# Side-chain substitutions in a minibinder against 2-C-methyl-D-erythritol 4-phosphate cytidylyltransferase

The target is 2-C-methyl-D-erythritol 4-phosphate cytidylyltransferase from Chlamydiia.

Target sequence: MKIISLILLAGGKGTRMGSEIPKVFLSLKKRAIILHSFELFSSMKEIDEIVVVCPKSYHSYFPSGTRFANPGKERQDSVENGFKKTTGDIILIHDGARPFITKEDVLKLLHEGIPTGAATLGSPIKNTIKQVDQNSLVEKTLDRSLLYEMYTPQLLKRELLEKGLAAAKEQKLTDDVALAELIGHPVKIVTGSSHNIKITHPIDLKLAEIL

Starting minibinder sequence: GSYVQVRRPRKDGYEFYVYFGEDSVSFELPGGEFTFDKEREPEKVQALLDLLEELRDEYEITRVDQ

Co-folded model of the target and the binder:
Amino acid sequence: MKIISLILLAGGKGTRMGSEIPKVFLSLKKRAIILHSFELFSSMKEIDEIVVVCPKSYHSYFPSGTRFANPGKERQDSVENGFKKTTGDIILIHDGARPFITKEDVLKLLHEGIPTGAATLGSPIKNTIKQVDQNSLVEKTLDRSLLYEMYTPQLLKRELLEKGLAAAKEQKLTDDVALAELIGHPVKIVTGSSHNIKITHPIDLKLAEIL
Amino acid sequence: GSYVQVRRPRKDGYEFYVYFGEDSVSFELPGGEFTFDKEREPEKVQALLDLLEELRDEYEITRVDQ
Repeated sequence: MKIISLILLAGGKGTRMGSEIPKVFLSLKKRAIILHSFELFSSMKEIDEIVVVCPKSYHSYFPSGTRFANPGKERQDSVENGFKKTTGDIILIHDGARPFITKEDVLKLLHEGIPTGAATLGSPIKNTIKQVDQNSLVEKTLDRSLLYEMYTPQLLKRELLEKGLAAAKEQKLTDDVALAELIGHPVKIVTGSSHNIKITHPIDLKLAEIL
Repeated sequence: GSYVQVRRPRKDGYEFYVYFGEDSVSFELPGGEFTFDKEREPEKVQALLDLLEELRDEYEITRVDQ
């Protein structure tokens, strides 16, 4: 029997959106972006606890009794702050800017990911990717059949997340399962829907309203 | 098939692509992709077309045949 904790990240500065505040509190279909995934996870019997990492000024967006952690300086610090509030054996980490995560993909991640101890949702890259040098000259075309785009949730056993955070120290990694990579643990990719987009640009929000 | 490139080159270089297939319309964003079935979701396809028309004042919209 595994206890599953979700760390839900409001995100730091919305640099790509040109904002000093979390964009996840902008409205999408008459609710804050982050509430779409919060409500999905809250509805799932498989998720035993949820810790929302966001500034205190935004706590009132969430139901009474919601558990919170303070954001850190960087994403990884926010993950650590949320982690300290969890008690589960399995930790899920989700970006609040991904409102379209589905129950099906979460269940798939749990089913395929728990046995491995470290897993992430993702999907194959569709565009051709070029490796370039410092002068923007093409060095080679990468084999995209071996390249995946990463989404969230990302899944880590408590022990791996703990050891990974300790090993990283001052090092900031690009995603959460990279903490398992740092300590030599393999990471499973679980293919999920490419509709699980991250809202990072104002046009993304306009497109999301059509979905 | 053909597709439409939507760009905002003066500000941030953000771009995405809309593919018009025989049975579907697909959005390809930097962070993901989604597809609308023309027969099952005609209202969403129309909403997309309306949005593209709105964007003409701010974005460069070009058709790319191939």

Every structure and effect reported here is a computational prediction rather than a measurement.

## 1. Asp12 to Leu

With binder Asp12 changed to Leu, predicted binding holds. This loop aspartate hydrogen-bonds to target His201, whereas leucine finds no lasting contact. The bond therefore seems dispensable, and the starting design remains the running best.

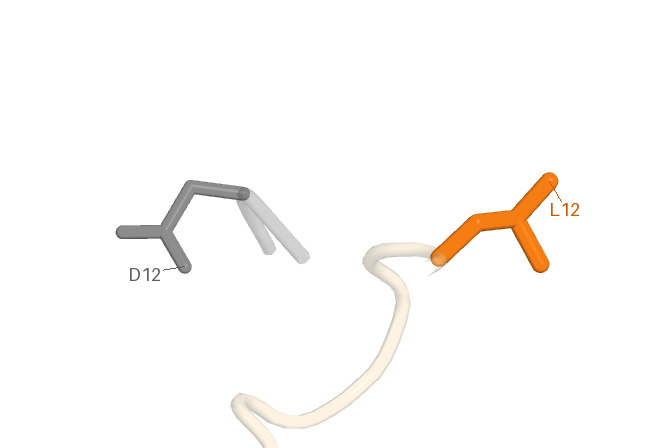
Asp12 to Leu, with the old binder overlaid on the new pose, the old side chain gray and the new one orange; target residues, blue elsewhere, are too distant to appear. Here and below, any dashes link polar atoms that lie close in one sampled model; the text goes by what most predictions agree on, which may be fewer bonds.

## 2. Lys44 to Thr

Carrying Lys44 to Thr, the binder is predicted to grip the target more loosely. Lys44, in the binder's helix, lies against target Ile210 and hydrogen-bonds to the backbone of target Leu211. Threonine is probably too short to do both, although the mutant cannot be placed reliably on the target. Lysine stays.

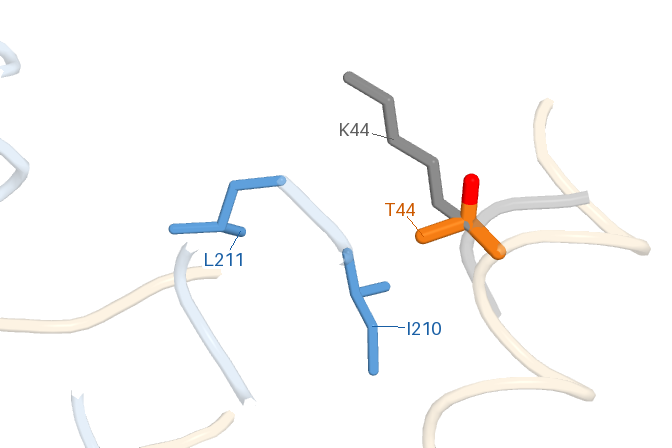
Lys44 to Thr, beside target Ile210 and Leu211.

## 3. Lys44 to Ala

Should Lys44 to Ala be adopted, the target is expected to be held more weakly. Again no dependable pose emerges. Because alanine suits a helix well, the two results point to the loss of lysine's reach and amine rather than to a disturbed helix. Lysine is retained.

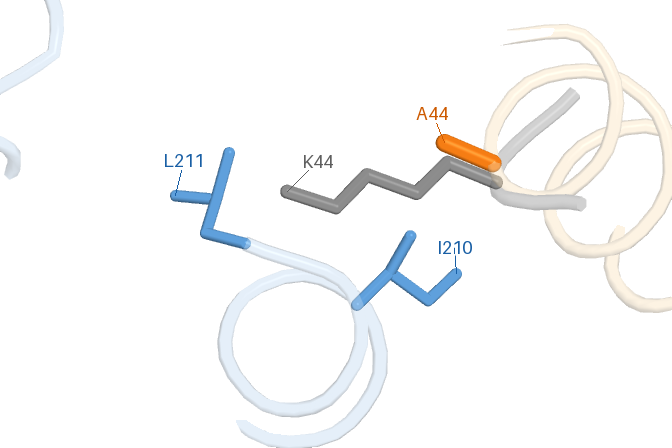
Lys44 to Ala, beside target Ile210 and Leu211.

## 4. Phe34 to Trp

The computed effect of Phe34 to Trp on binding is favorable. At this position in the binder's fourth strand, both rings rest against target His195 and Leu211, and the larger indole plausibly covers them more fully. Elsewhere, the binder's Gly31 backbone gains a hydrogen bond to target Tyr151, and binder Leu48 meets target Ile210. This mutant becomes the running best.

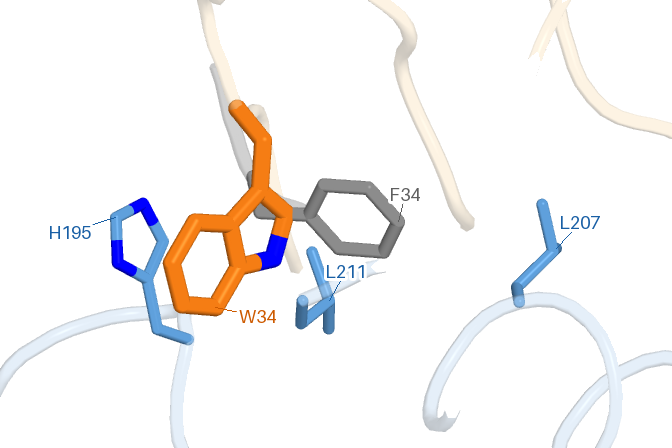
Phe34 to Trp, with target His195, Leu207 and Leu211.

## 5. Phe16 to Leu and Phe27 to Met

For the mutant combining Phe16 to Leu and Phe27 to Met, modelled binding persists essentially unchanged. In the second strand, Leu16 keeps target Leu207 but loses Ile203; in the third, Met27 keeps target Leu211 but loses Leu207.

The Gly31 bond to target Tyr151 also disappears, while new contacts form, including binder Tyr59 against target Ile203 and a backbone bond between binder Glu33 and target His195. These may offset the reduced packing. Neither substitution is kept.

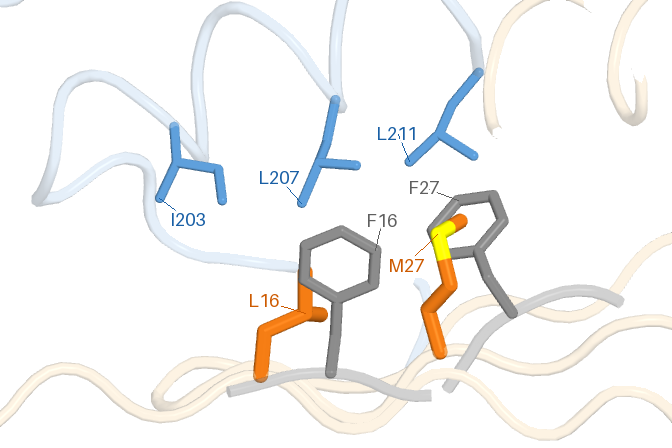
Phe16 to Leu and Phe27 to Met, with target Ile203, Leu207 and Leu211.

## 6. Leu51 to Ala

Predicted binding with Leu51 to Ala worsens sharply. From the binder's helix, Leu51 nestles among target Ile203, Lys206, Leu207 and Ile210, which form one face of a helix. The mutant yields no trustworthy pose, but a methyl group would presumably leave a gap at the center of this patch. Leucine stays.

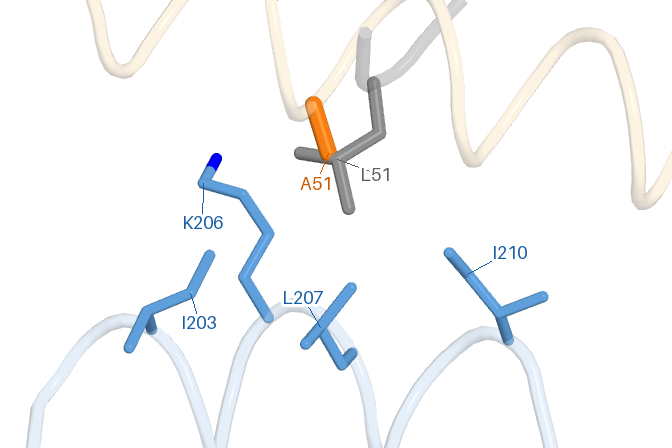
Leu51 to Ala, facing target Ile203, Lys206, Leu207 and Ile210.

## 7. Glu33 to Ser

With Glu33 to Ser, the binder is predicted to bind more tightly. The fourth-strand glutamate forms a salt bridge with target Lys126 and a backbone hydrogen bond to target His195. Serine instead hydrogen-bonds to target Lys126 and Ser194, and its backbone pairs with those of target Ser194 and His195. A small polar residue may let the strand settle closer to this loop.

Among other shifts, binder Gly31 switches from target Tyr151 to Arg98, and binder Leu29 reaches target Asp204. Ser33 joins Trp34 in the running best.

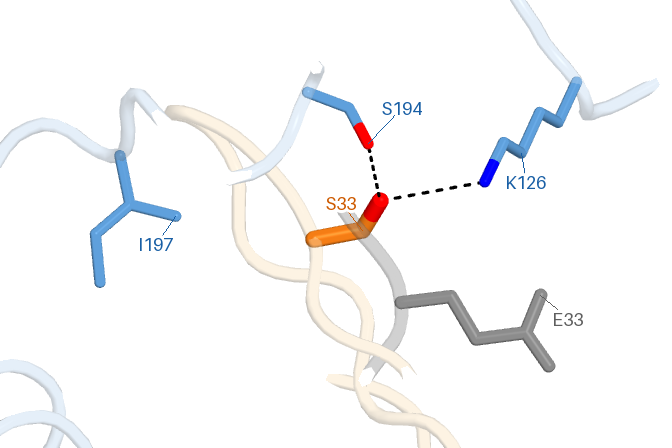
Glu33 to Ser, with target Lys126, Ser194 and Ile197.

## 8. Ser33 to Leu

Should Ser33 to Leu be adopted, the target is expected to be held far more weakly. Leucine has no hydroxyl and retains only a backbone hydrogen bond to target His195. Binder Gly31 gains a bond to target Ser194 but loses those to Arg98 and Lys198, suggesting that nonpolar bulk displaces the neighboring backbone. Serine is retained.

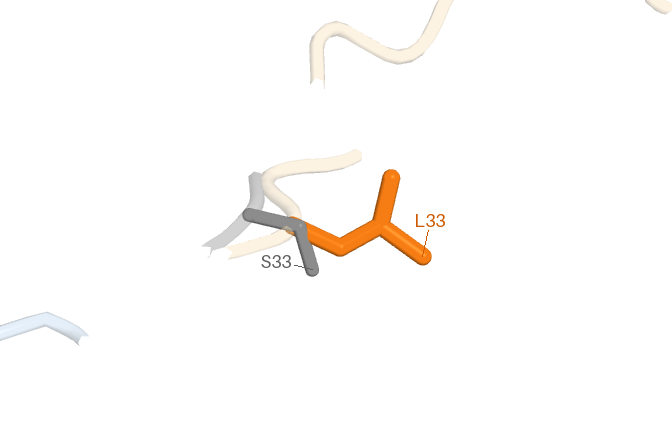
Ser33 to Leu, with the old binder overlaid on the new pose and no target residue near enough to draw.

## 9. Arg8 to Ile

The predicted effect of Arg8 to Ile is neutral. Arginine, in the binder's first strand, only grazes target His201. Isoleucine lies against that ring, but binder Asp12 loses its hydrogen bond to it, so gain and loss may cancel. The running best is unchanged.

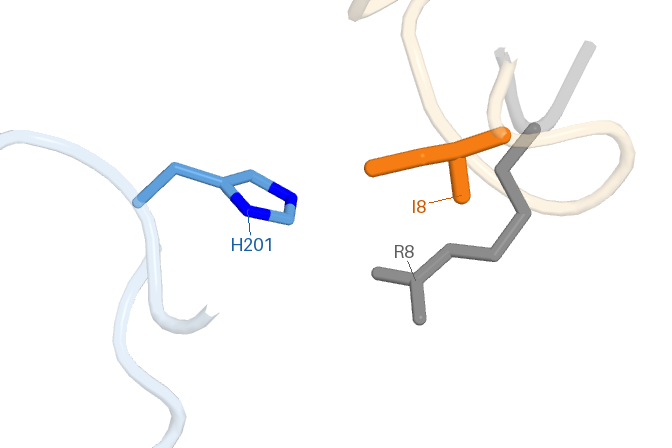
Arg8 to Ile, beside target His201.

## 10. Phe16 to His and Gly32 to Trp

For the mutant pairing Phe16 to His with Gly32 to Trp, computed binding deteriorates greatly. His16 keeps target Ile203 but loses Leu207. Gly32, in the fourth strand, sits at the edge of contact with target Glu149, Ser194 and Ile197, and tryptophan presses against the last of these. Binder Phe27 also parts from target Leu211.

A polar ring on a hydrophobic patch, crowding at position 32, or both could be responsible; this mutant cannot separate them. Both substitutions are discarded.

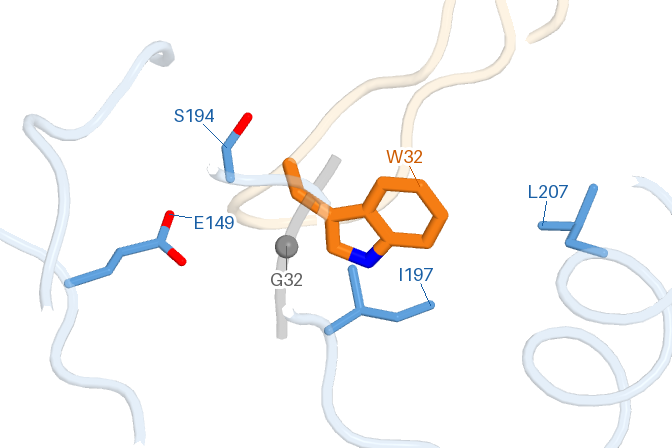
Gly32 to Trp, with target Glu149, Ser194, Ile197 and Leu207.

## 11. Ser33 to His

Modelled binding with Ser33 to His worsens. Histidine leans on target Lys126 and Ser194 and still hydrogen-bonds to the latter, but the bonds to target Lys126 and His195 are gone, as is that between binder Gly31 and target Arg98. Its polarity may explain why it costs less than leucine, and its bulk why it trails serine, which stays.

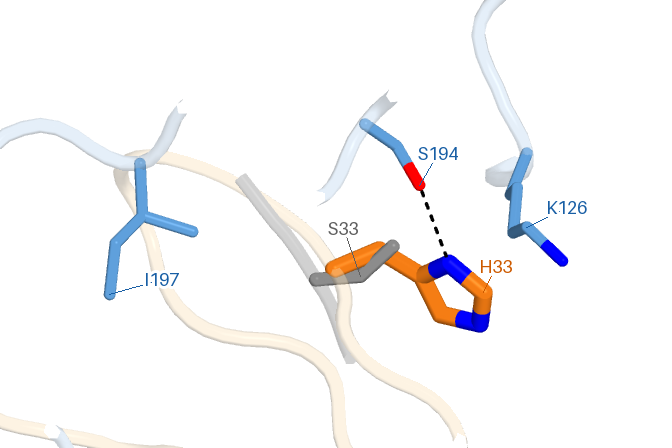
Ser33 to His, with target Lys126, Ser194 and Ile197.

## 12. Tyr59 to Trp

Carrying Tyr59 to Trp, the binder is predicted to hold the target more tightly. This loop tyrosine merely brushes target His201 and Ile203, whereas tryptophan packs against both, probably because its larger ring spans the gap. Binder Tyr14 and Leu48 also gain packing against target Asp204 and Ile210, respectively. Trp59 is carried forward.

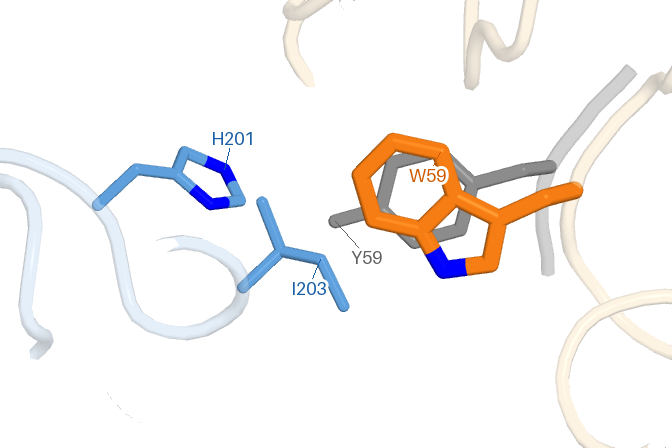
Tyr59 to Trp, beside target His201 and Ile203.

## 13. Gln5 to Asn and Arg8 to Lys

Should Gln5 to Asn and Arg8 to Lys be adopted, the target is expected to be held about equally tightly. Both are conservative changes in the binder's first strand. Position 5 has no persistent target contact before or after, and lysine gives up only arginine's glancing approach to target His201. Neither is kept.

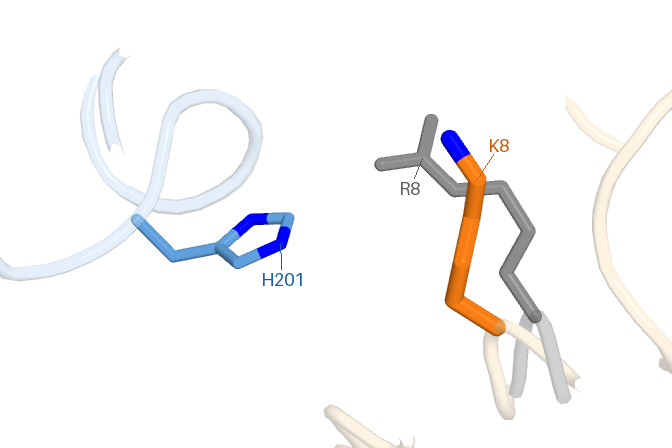
Arg8 to Lys, near target His201.

## 14. Leu48 to Tyr

The computed effect of Leu48 to Tyr is strongly detrimental. Leucine, in the binder's helix, touches target Ile210; tyrosine also reaches target Leu207 and hydrogen-bonds to its backbone. However, binder Tyr14, Phe27 and Trp34 lose packing against target Asp204, Leu211 and Phe100, respectively, and Trp34 picks up target Ile197 and Leu207.

The larger ring appears to win its own contacts by disturbing those of other residues. Leucine stays.

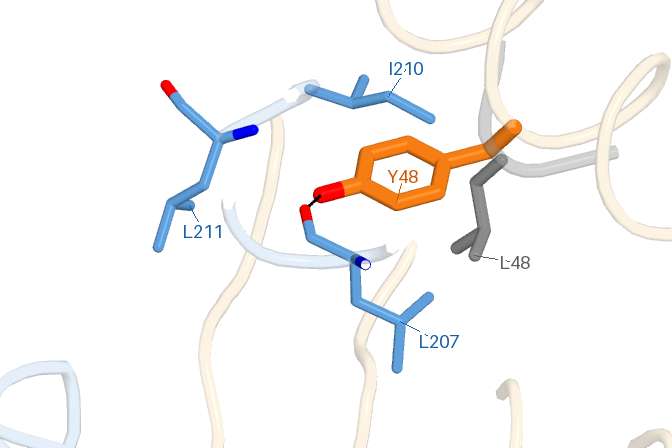
Leu48 to Tyr, with target Leu207, Ile210 and Leu211.

## 15. Val4 to Leu and Leu29 to Ile

For the mutant combining Val4 to Leu and Leu29 to Ile, predicted binding improves. Position 4, in the first strand, makes no stable target contact with either side chain. In the third strand, Ile29 keeps target Asp204 and exchanges Leu207 for Ile197.

Beta-branched isoleucine suits a strand and may fit this surface better, while Leu4 could act through the binder's fold, so neither can be credited alone. Both are kept.

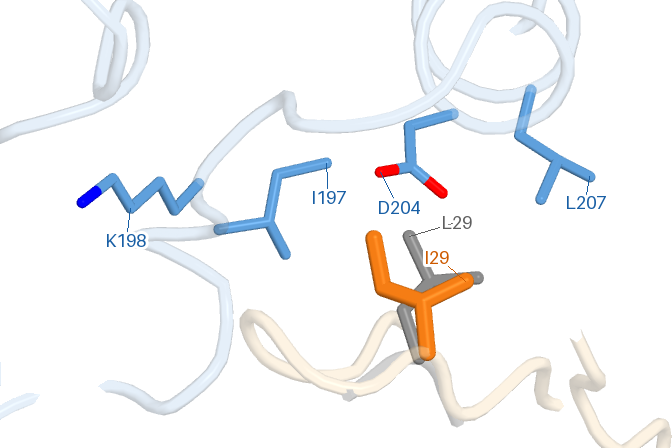
Leu29 to Ile, with target Ile197, Lys198, Asp204 and Leu207.

## The final design and the target's preferences

The best design overall carries Val4 to Leu, Leu29 to Ile, Glu33 to Ser, Phe34 to Trp and Tyr59 to Trp. It is predicted to bind far better than the starting design, with a confidently modelled interface.

Final sequence: GSYLQVRRPRKDGYEFYVYFGEDSVSFEIPGGSWTFDKEREPEKVQALLDLLEELRDEWEITRVDQ

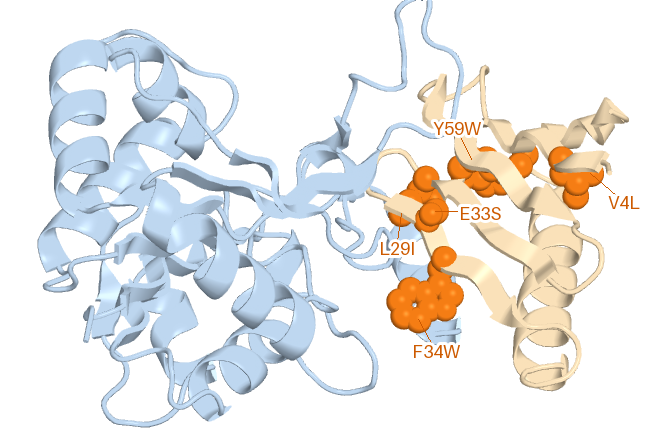
The final complex, with the target pale blue, the binder pale orange and the side chains that differ from the start as orange spheres.

The predictions favor close hydrophobic cover of target Ile203, Leu207, Ile210 and Leu211. On the binder's helix, this calls for leucine at 51 and for lysine at 44, which can both pack and reach the target backbone. Tryptophan is preferred at binder position 34, against target His195 and Leu211, and at 59, against target His201 and Ile203. Binder Phe16 and Phe27 share this surface and tolerate joint replacement by leucine and methionine.

Along the target loop from Ser194 to Lys198, the predictions favor backbone pairing through binder Gly31 and a small polar residue at 33, with serine the best of those tried. Binder Ile29, packed against the same loop, is favored together with Leu4. The substitutions tried at binder positions 5, 8 and 12 make little difference.

The changes to avoid, according to the predictions, are shortening binder Lys44 or Leu51, placing tyrosine at 48, replacing Ser33 with a bulkier and especially a nonpolar residue, and combining histidine at 16 with tryptophan at 32.